Side-chain changes in a minibinder against a tail terminator

The binding site on the tail terminator of Alkalilimnicola ehrlichii poses a problem of mixed chemistry. Exposed leucines on a helix lie among charged and polar side chains, next to a loop with accessible backbone groups. A binder must cover nonpolar surface while compensating the polar groups it takes away from water.

Target sequence: MHARAKIREAVAERLLLVQRVAGNVYETRLHALEGRELPGLTVATGNERSEQYTDDRDMRRELQVQVAVHVRGAHDFDREADSIAAEVESVLMTEPTLGGRLANFYLSETQPDYSGEGERRVGRLAMTFMATYYTYEDAPESIIPTEHEAD

Starting binder, 71 residues: QEEEESEEEEEKEELLRKAELVVEILAEERGGDEADNEAVLRRLRELASNWPANAREFREFLRELRNERSQ

Predicted starting complex, target first:
């Protein structure tokens, strides 16, 4: 399993602590969340940039981790989505190394998406986190742990 | 009918699996006593053994566990 998939899984597991979605956390979803899945979170990986470090042969990887908040399309859906987003940030930033996997982890962008044509009863708020991790060039499945875990 | 009962059992098992992960995550953050964590898991499994009658109490107990994180 590629390291980026391990990171996606670890983020999804951490998000089980988000009270407002009560365990409605899903990885990589092709279809809109509906019914009992709402409110809920989806976790996907986005673009990744990789560059080789000289001398160490480490690959530095800058990965987008996309957490989308999905809420029912009620009058105050944006207030509900903002409340869930605040909890997502709090849960993830309480332990930003993600168990020593990440050298850096932060929220880069938050984008509301109200333009869905098919289901106007579901609001969506997309949060893009930037995650930095390292692997050896020939071992993309193995995350090199951060020094912060040693302490 | 049997299909509906299978879906309910599948949903319960998934909820229990997620609850066990929450307990493990919280135990790692707090450095809790293994005996205390086992008691919490035993309680969750006990509530799950009488489903759906205990579903509300199960969810309330899990909510309380998550709230302890914010303290």
């Amino acid at each position: 399993m590629h390291a980026r998939a391990k990171i996606r899984e670890a983020v999804a597991e951490r998000l089980l602590l988000v009270q407002r979605v009560a365990g409605n956390v899903y990885e990589t979803r092709l279809h809109a969340l509906e019914g009992r899945e709402l409110p809920g979170l989806t976790v996907a990986t986005g673009n990744e940039r990789s560059e080789q470090y000289t001398d160490d042969r480490d690959m530095r990887r800058e990965l987008q981790v996309q957490v989308a908040v999905h809420v029912r399309g009620a009058h105050d859906f944006d207030r509900e989505a903002d409340s869930i987003a605040a909890e997502v940030e709090s849960v993830l930033m309480t332990e930003p190394t993600l168990g020593g996997r990440l050298a850096n982890f932060y929220l880069s962008e938050t984008q509301p998406d109200y333009s869905g044509e098919g289901e106007r009863r579901v609001g969506r708020l997309a949060m893009t986190f930037m995650a930095t991790y390292y692997t050896y060039e020939d071992a993309p499945e193995s995350i090199i742990p951060t020094e912060h875990e040693a302490d | 009918q049997e299909e509906e009962e299978s879906e309910e059992e599948e949903e319960k098992e998934e909820l229990l699996r997620k609850a066990e992960l929450v307990v493990e995550i919280l135990a790692e953050e707090r450095g809790g006593d293994e005996a205390d964590n086992e008691a919490v898991l035993r309680r969750l499994r006990e509530l799950a053994s009488n489903w759906p009658a205990n579903a509300r109490e199960f969810r309330e107990f899990l909510r309380e566990l998550r709230n302890e994180r914010s303290q």

All structures and binding effects described here are computed, not measured.

Initially, binder helix 1 lays K18, L21, V22, I25 and L26 across target L16 and L17, flanked by salt bridges from binder E11 to target R36 and from binder E29 to target R14. From helix 3, binder R66 rests against target L17, Q19 and A22 and hydrogen-bonds to the backbone of target L16. Each round alters the template, meaning the best design so far, and every change is in the binder.

1. V22→R + R66→Q is expected to reduce affinity greatly. The variant cannot be placed reliably on the target. Arginine puts a charge where valine covers target L16 and L17, while glutamine shortens a side chain with a broad footprint, so either change could be responsible. The starting design remains the template.

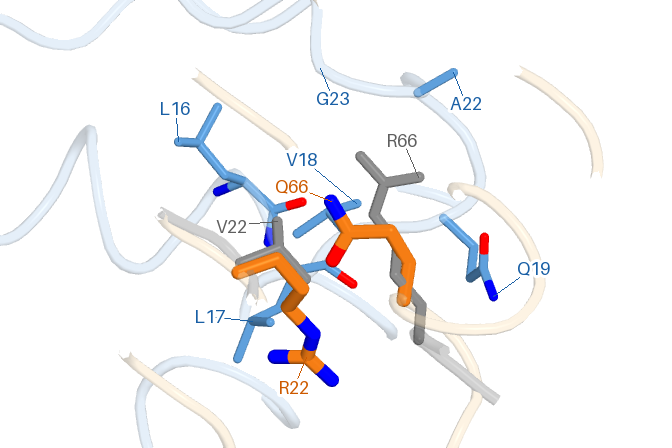
V22→R + R66→Q laid onto the template's pose near target L16, L17, Q19 and A22, with old side chains gray, new ones orange and target residues blue. The close-ups each come from a single predicted structure, whose polar contacts are dashed; only those that persist from model to model count as bonds in the text.

2. R66→I is expected to enhance affinity greatly and is carried forward. Isoleucine gives up the hydrogen bond to the target L16 backbone but still lies against target L17 and Q19, where a compact nonpolar group probably fits better than a flexible charged one. Binder K18 and R59 gain hydrogen bonds to the backbone of target V25 and A22, respectively, and binder L15 meets target G23, although hydrogen bonds to target Q19 are lost.

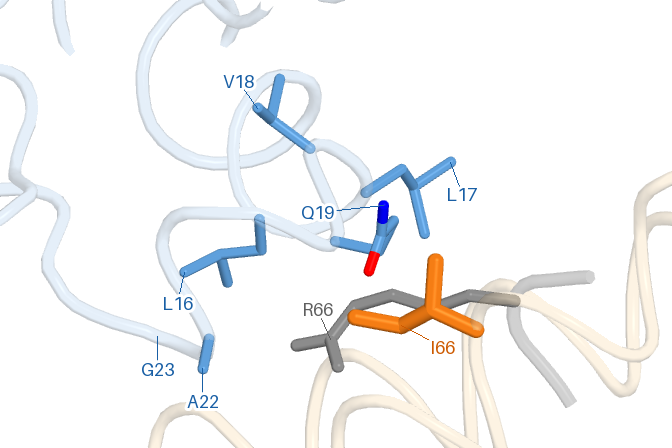
R66→I with target L16, L17, Q19 and A22.

3. K18→R + R63→P is expected to hurt badly, and no dependable binding mode emerges. In the template, K18 hydrogen-bonds to the backbone of target G23 and V25, and R63 to that of target Q19. The bulkier arginine may not fit the lysine's place, and proline may distort helix 3.

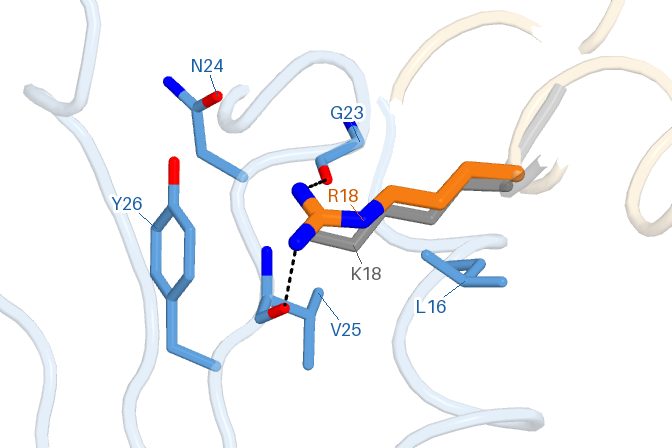
K18→R with target L16, G23, N24 and V25.

4. L62→Y + S70→R is expected to help, and the pair joins the template. On helix 3, tyrosine keeps leucine's contact with target A22, extends to target G23 and hydrogen-bonds to the target L16 backbone, which binder R66 originally engaged. Position 70, previously unengaged, forms a salt bridge with target E87. Binder L21 and V22 also gain contact with target E13 and L17, respectively. Either change could supply the benefit.

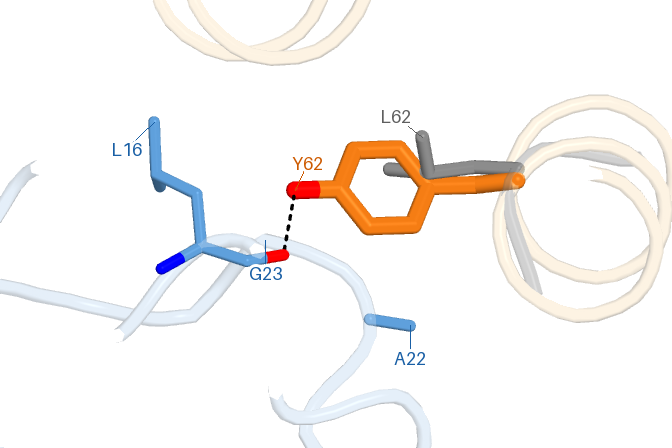
L62→Y with target L16, A22 and G23.

5. E13→R + E34→P leaves predicted affinity about the same and is not kept. These binder positions, in helices 1 and 2, have no lasting contact with the target before or after. The salt bridge between binder R70 and target E87 disappears, which suggests that it contributes little.

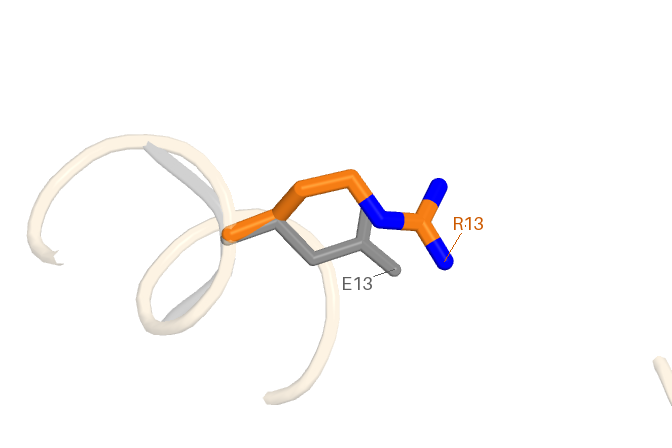
Binder E13→R, with no target residue near enough to draw.

6. E11→T + Y62→F is expected to reduce affinity. Threonine trades a salt bridge and side-chain packing with target R36 for a hydrogen bond. Phenylalanine still covers target A22 and G23 but lacks the hydroxyl that bonds to the target L16 backbone. Either loss may matter, and a new contact between binder R70 and target V91 apparently does not compensate.

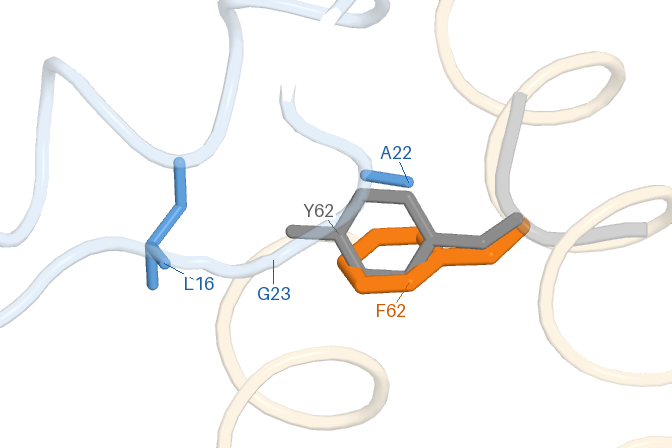
Y62→F beside target L16, A22 and G23.

7. F58→H is expected to hurt severely. Neither residue at this helix 3 position consistently touches the target, so the contacts do not explain the result. Phenylalanine may support the binder's own fold in a way that the more polar histidine cannot.

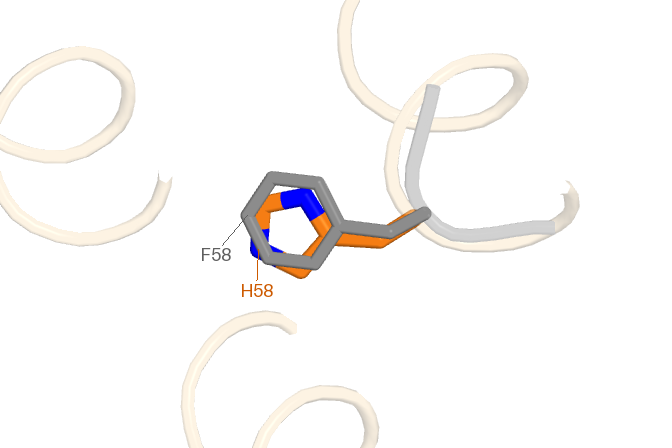
F58→H, with no target residue close enough to show.

8. For E8→P + Y62→D, a large reduction in affinity is expected, and the arrangement of the complex becomes uncertain. Binder E8 only grazes target R36, but proline could disturb helix 1. Aspartate removes the ring lying over target A22 and G23 and brings negative charge toward backbone carbonyls, probably an unfavorable exchange.

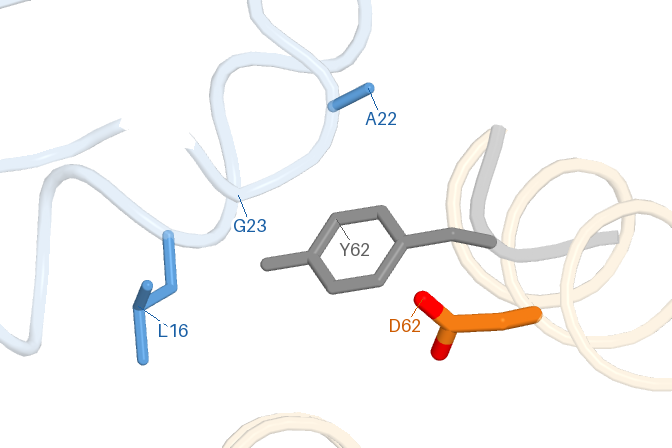
Y62→D with target L16, A22 and G23.

9. L21→I + Y62→N is expected to reduce affinity sharply. Isoleucine preserves the contacts with target E13 and L16, whereas asparagine, probably too short, retains none of tyrosine's. Hydrogen bonds also vanish from binder K18 to target V25 and from binder R59 to target A22 and N24. The pattern points toward position 62, though this round alone cannot separate the changes.

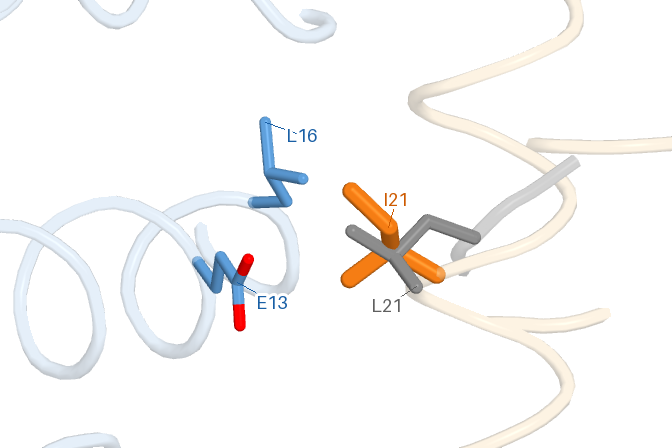
L21→I with target E13 and L16.

10. W51→L is expected to hurt. This loop position makes no sustained contact with the target in either form, and binder N67 merely switches from touching target Q19 to hydrogen-bonding with it. The interface offers no clear explanation, though the large ring may help hold the binder's helices in place.

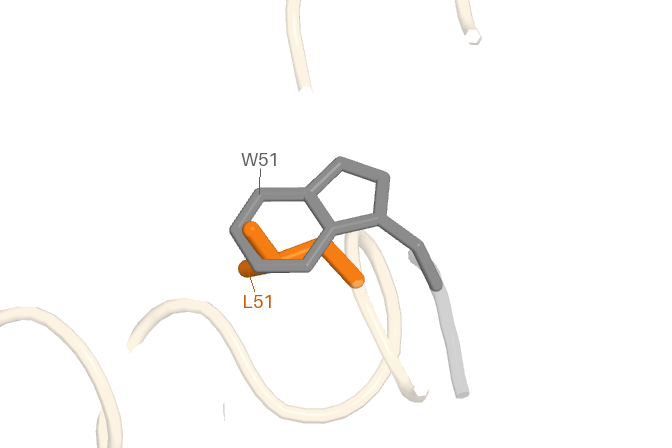
W51→L, with no target residue within drawing distance.

11. K18→R + I66→K is expected to reduce affinity greatly, leaving no trustworthy model of the complex. Lysine returns a positive charge to position 66 beside target L17, where round 2 favors isoleucine over arginine. The change at 18 may also disrupt bonds to the backbone of target G23 and V25, but its share is again unresolved.

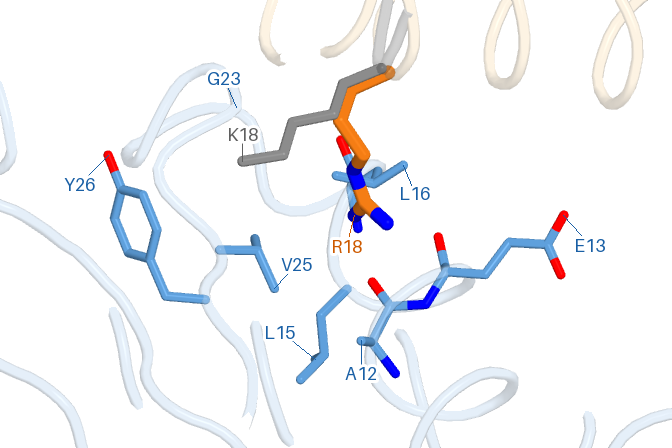
K18→R laid onto the template's pose near target L16, G23, V25 and Y26.

12. L21→P + V22→I is expected to hurt greatly, and the binder finds no well-defined position. The original residues together cover target E13, L16 and L17. Proline in the middle of helix 1 plausibly deforms this surface, although crowding by the larger isoleucine cannot be excluded.

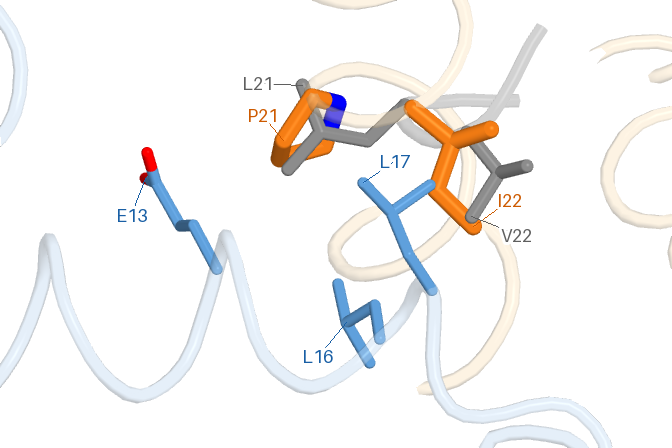
L21→P + V22→I with target E13, L16 and L17.

13. With Y62→H + E68→S, affinity is expected to fall steeply. Histidine only brushes target L16, A22 and G23 and loses the backbone hydrogen bond, while binder L21 loses contact with target E13. Position 68 stays out of the interface, so the smaller ring at 62 is the likelier cause.

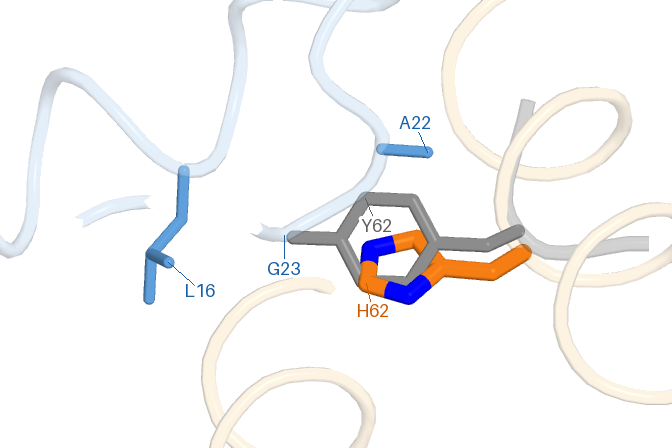
Y62→H near target L16, A22 and G23.

14. E34→P alone is expected to make no appreciable difference and is not retained. Neither residue engages the target. As in round 5, this part of helix 2 appears to tolerate proline.

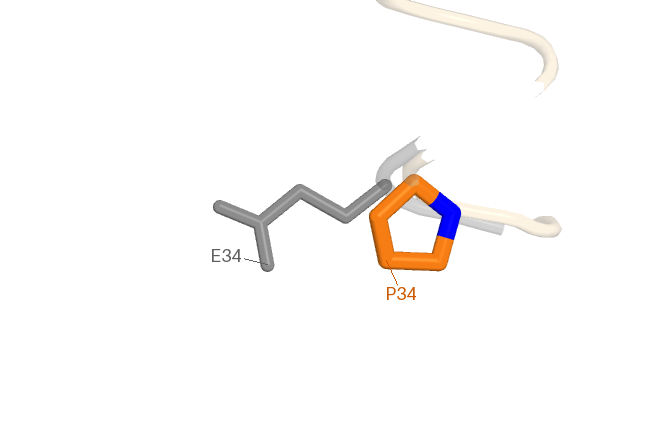
E34→P, with no target residue near enough to appear.

15. N67→E is expected neither to help nor to hurt, so the template stands. Asparagine rests against target Q19, and glutamate hydrogen-bonds to it instead. Such a bond may gain little over the bonds that both groups can make with water.

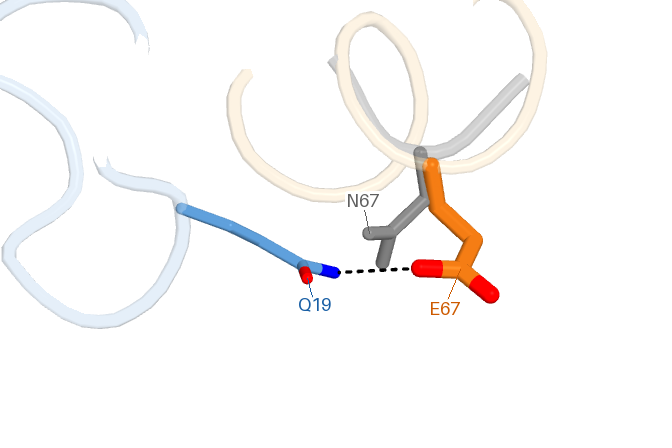
N67→E with target Q19.

16. L21→I alone leaves expected affinity essentially unchanged and is not adopted. Both isomers contact target E13 and L16, so either nonpolar shape seems adequate. This strengthens the inference that Y62→N causes the large loss in round 9.

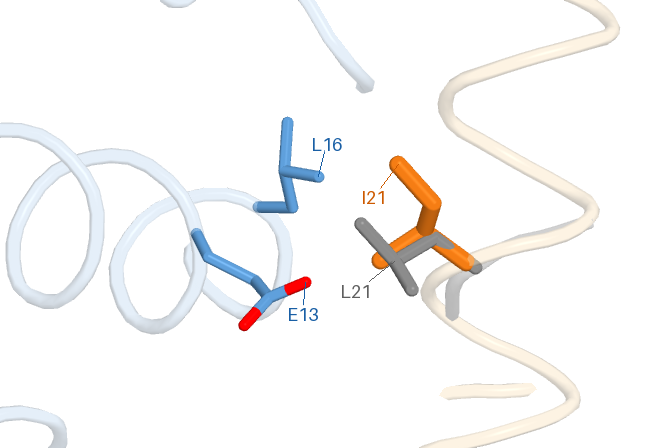
L21→I beside target E13 and L16.

17. L15→F + Y62→E is expected to reduce affinity severely, with no reliable docking geometry. Binder L15 lies at the fringe of target A22 and G23, where phenylalanine might crowd the loop. Glutamate, like aspartate in round 8, offers neither tyrosine's ring nor its hydrogen-bond donor.

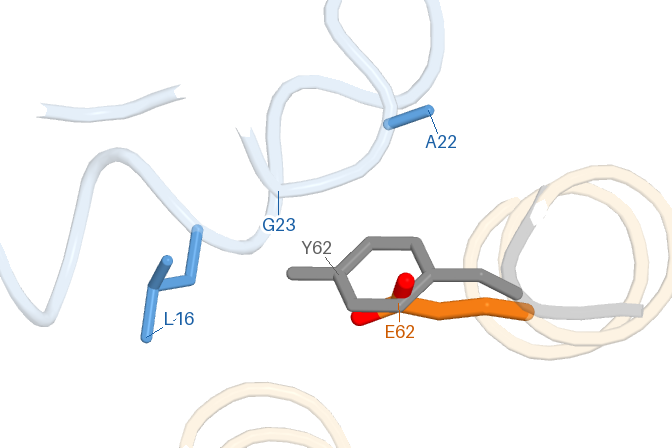
Y62→E with target L16, A22 and G23.

18. E11→Y + R70→Y is expected to enhance affinity, and both changes enter the template. Binder Y11 gives up the salt bridge but still lies along target R36, adding hydrogen bonds to that residue's backbone and to target N24. Binder Y70 exchanges the salt bridge with target E87 for contact with target L17 and V91. Together these gains appear to outweigh the lost ion pairs, even though binder V22 also leaves target L17 and binder R59 loses its bond to the target A22 backbone. Neither tyrosine can be credited alone.

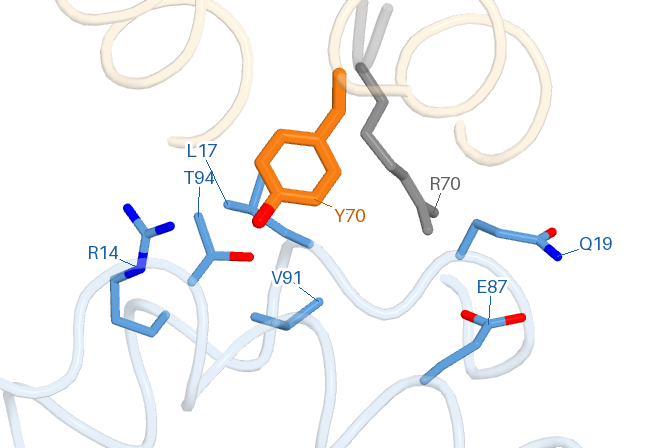
R70→Y among target R14, L17, Q19, E87, V91 and T94.

19. E7→D + L21→D is expected to hurt severely, and the variant's placement is unresolved. Binder E7 has only a glancing contact with target R36. The likelier problem is aspartate at 21, which withdraws nonpolar cover from target L16 and sets a negative charge beside target E13.

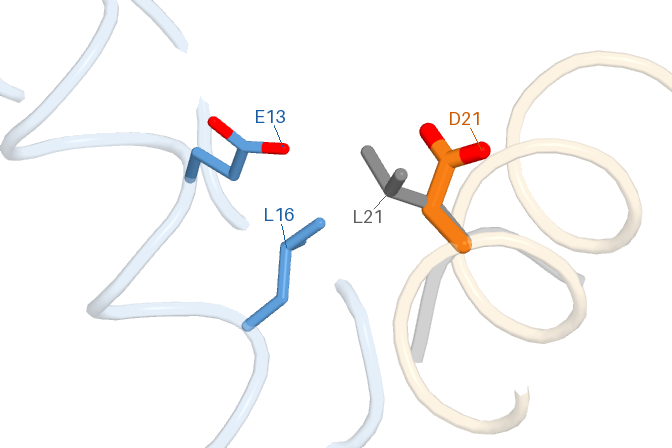
L21→D laid onto the template's pose near target E13 and L16.

The best design overall comes from round 18 and differs from the start by E11→Y + L62→Y + R66→I + S70→Y. Its interface is modelled with confidence, and it is predicted to bind far better than the starting design.

Final sequence: QEEEESEEEEYKEELLRKAELVVEILAEERGGDEADNEAVLRRLRELASNWPANAREFREFYRELINERYQ

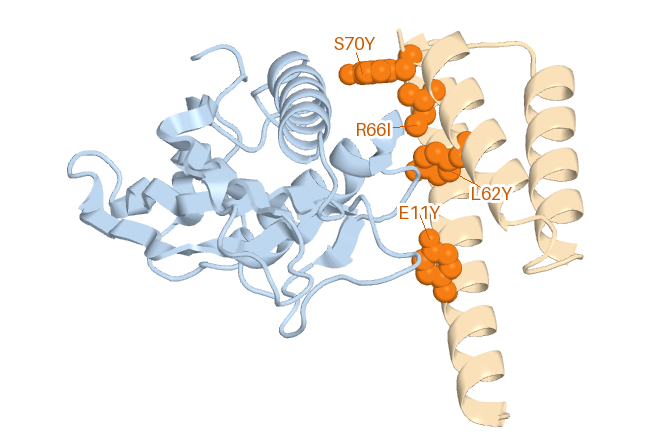
The whole final complex, with the target pale blue, the binder pale orange and side chains that differ from the start as orange spheres.

The predictions favor nonpolar cover for target L16 and L17, supplied by binder V22, L26, I66 and either leucine or isoleucine at 21. Beside this patch they favor donors that reach the target backbone: binder K18 for target G23 and V25, and especially binder Y62, whose ring covers target A22 and G23 while its hydroxyl bonds to target L16. At the edges, tyrosines at binder positions 11 and 70 are jointly preferred to salt-bridging residues, while binder E8 and E29 pair with target R36 and R14, respectively.

The predictions argue against charge at binder position 66 and against replacing binder F58 with histidine or W51 with leucine, even though neither lies in the interface. Less directly, because the evidence comes from paired changes, they disfavor smaller polar or acidic residues at 62, charge at 21 or 22, arginine at 18, and proline in the binder helices that face the target.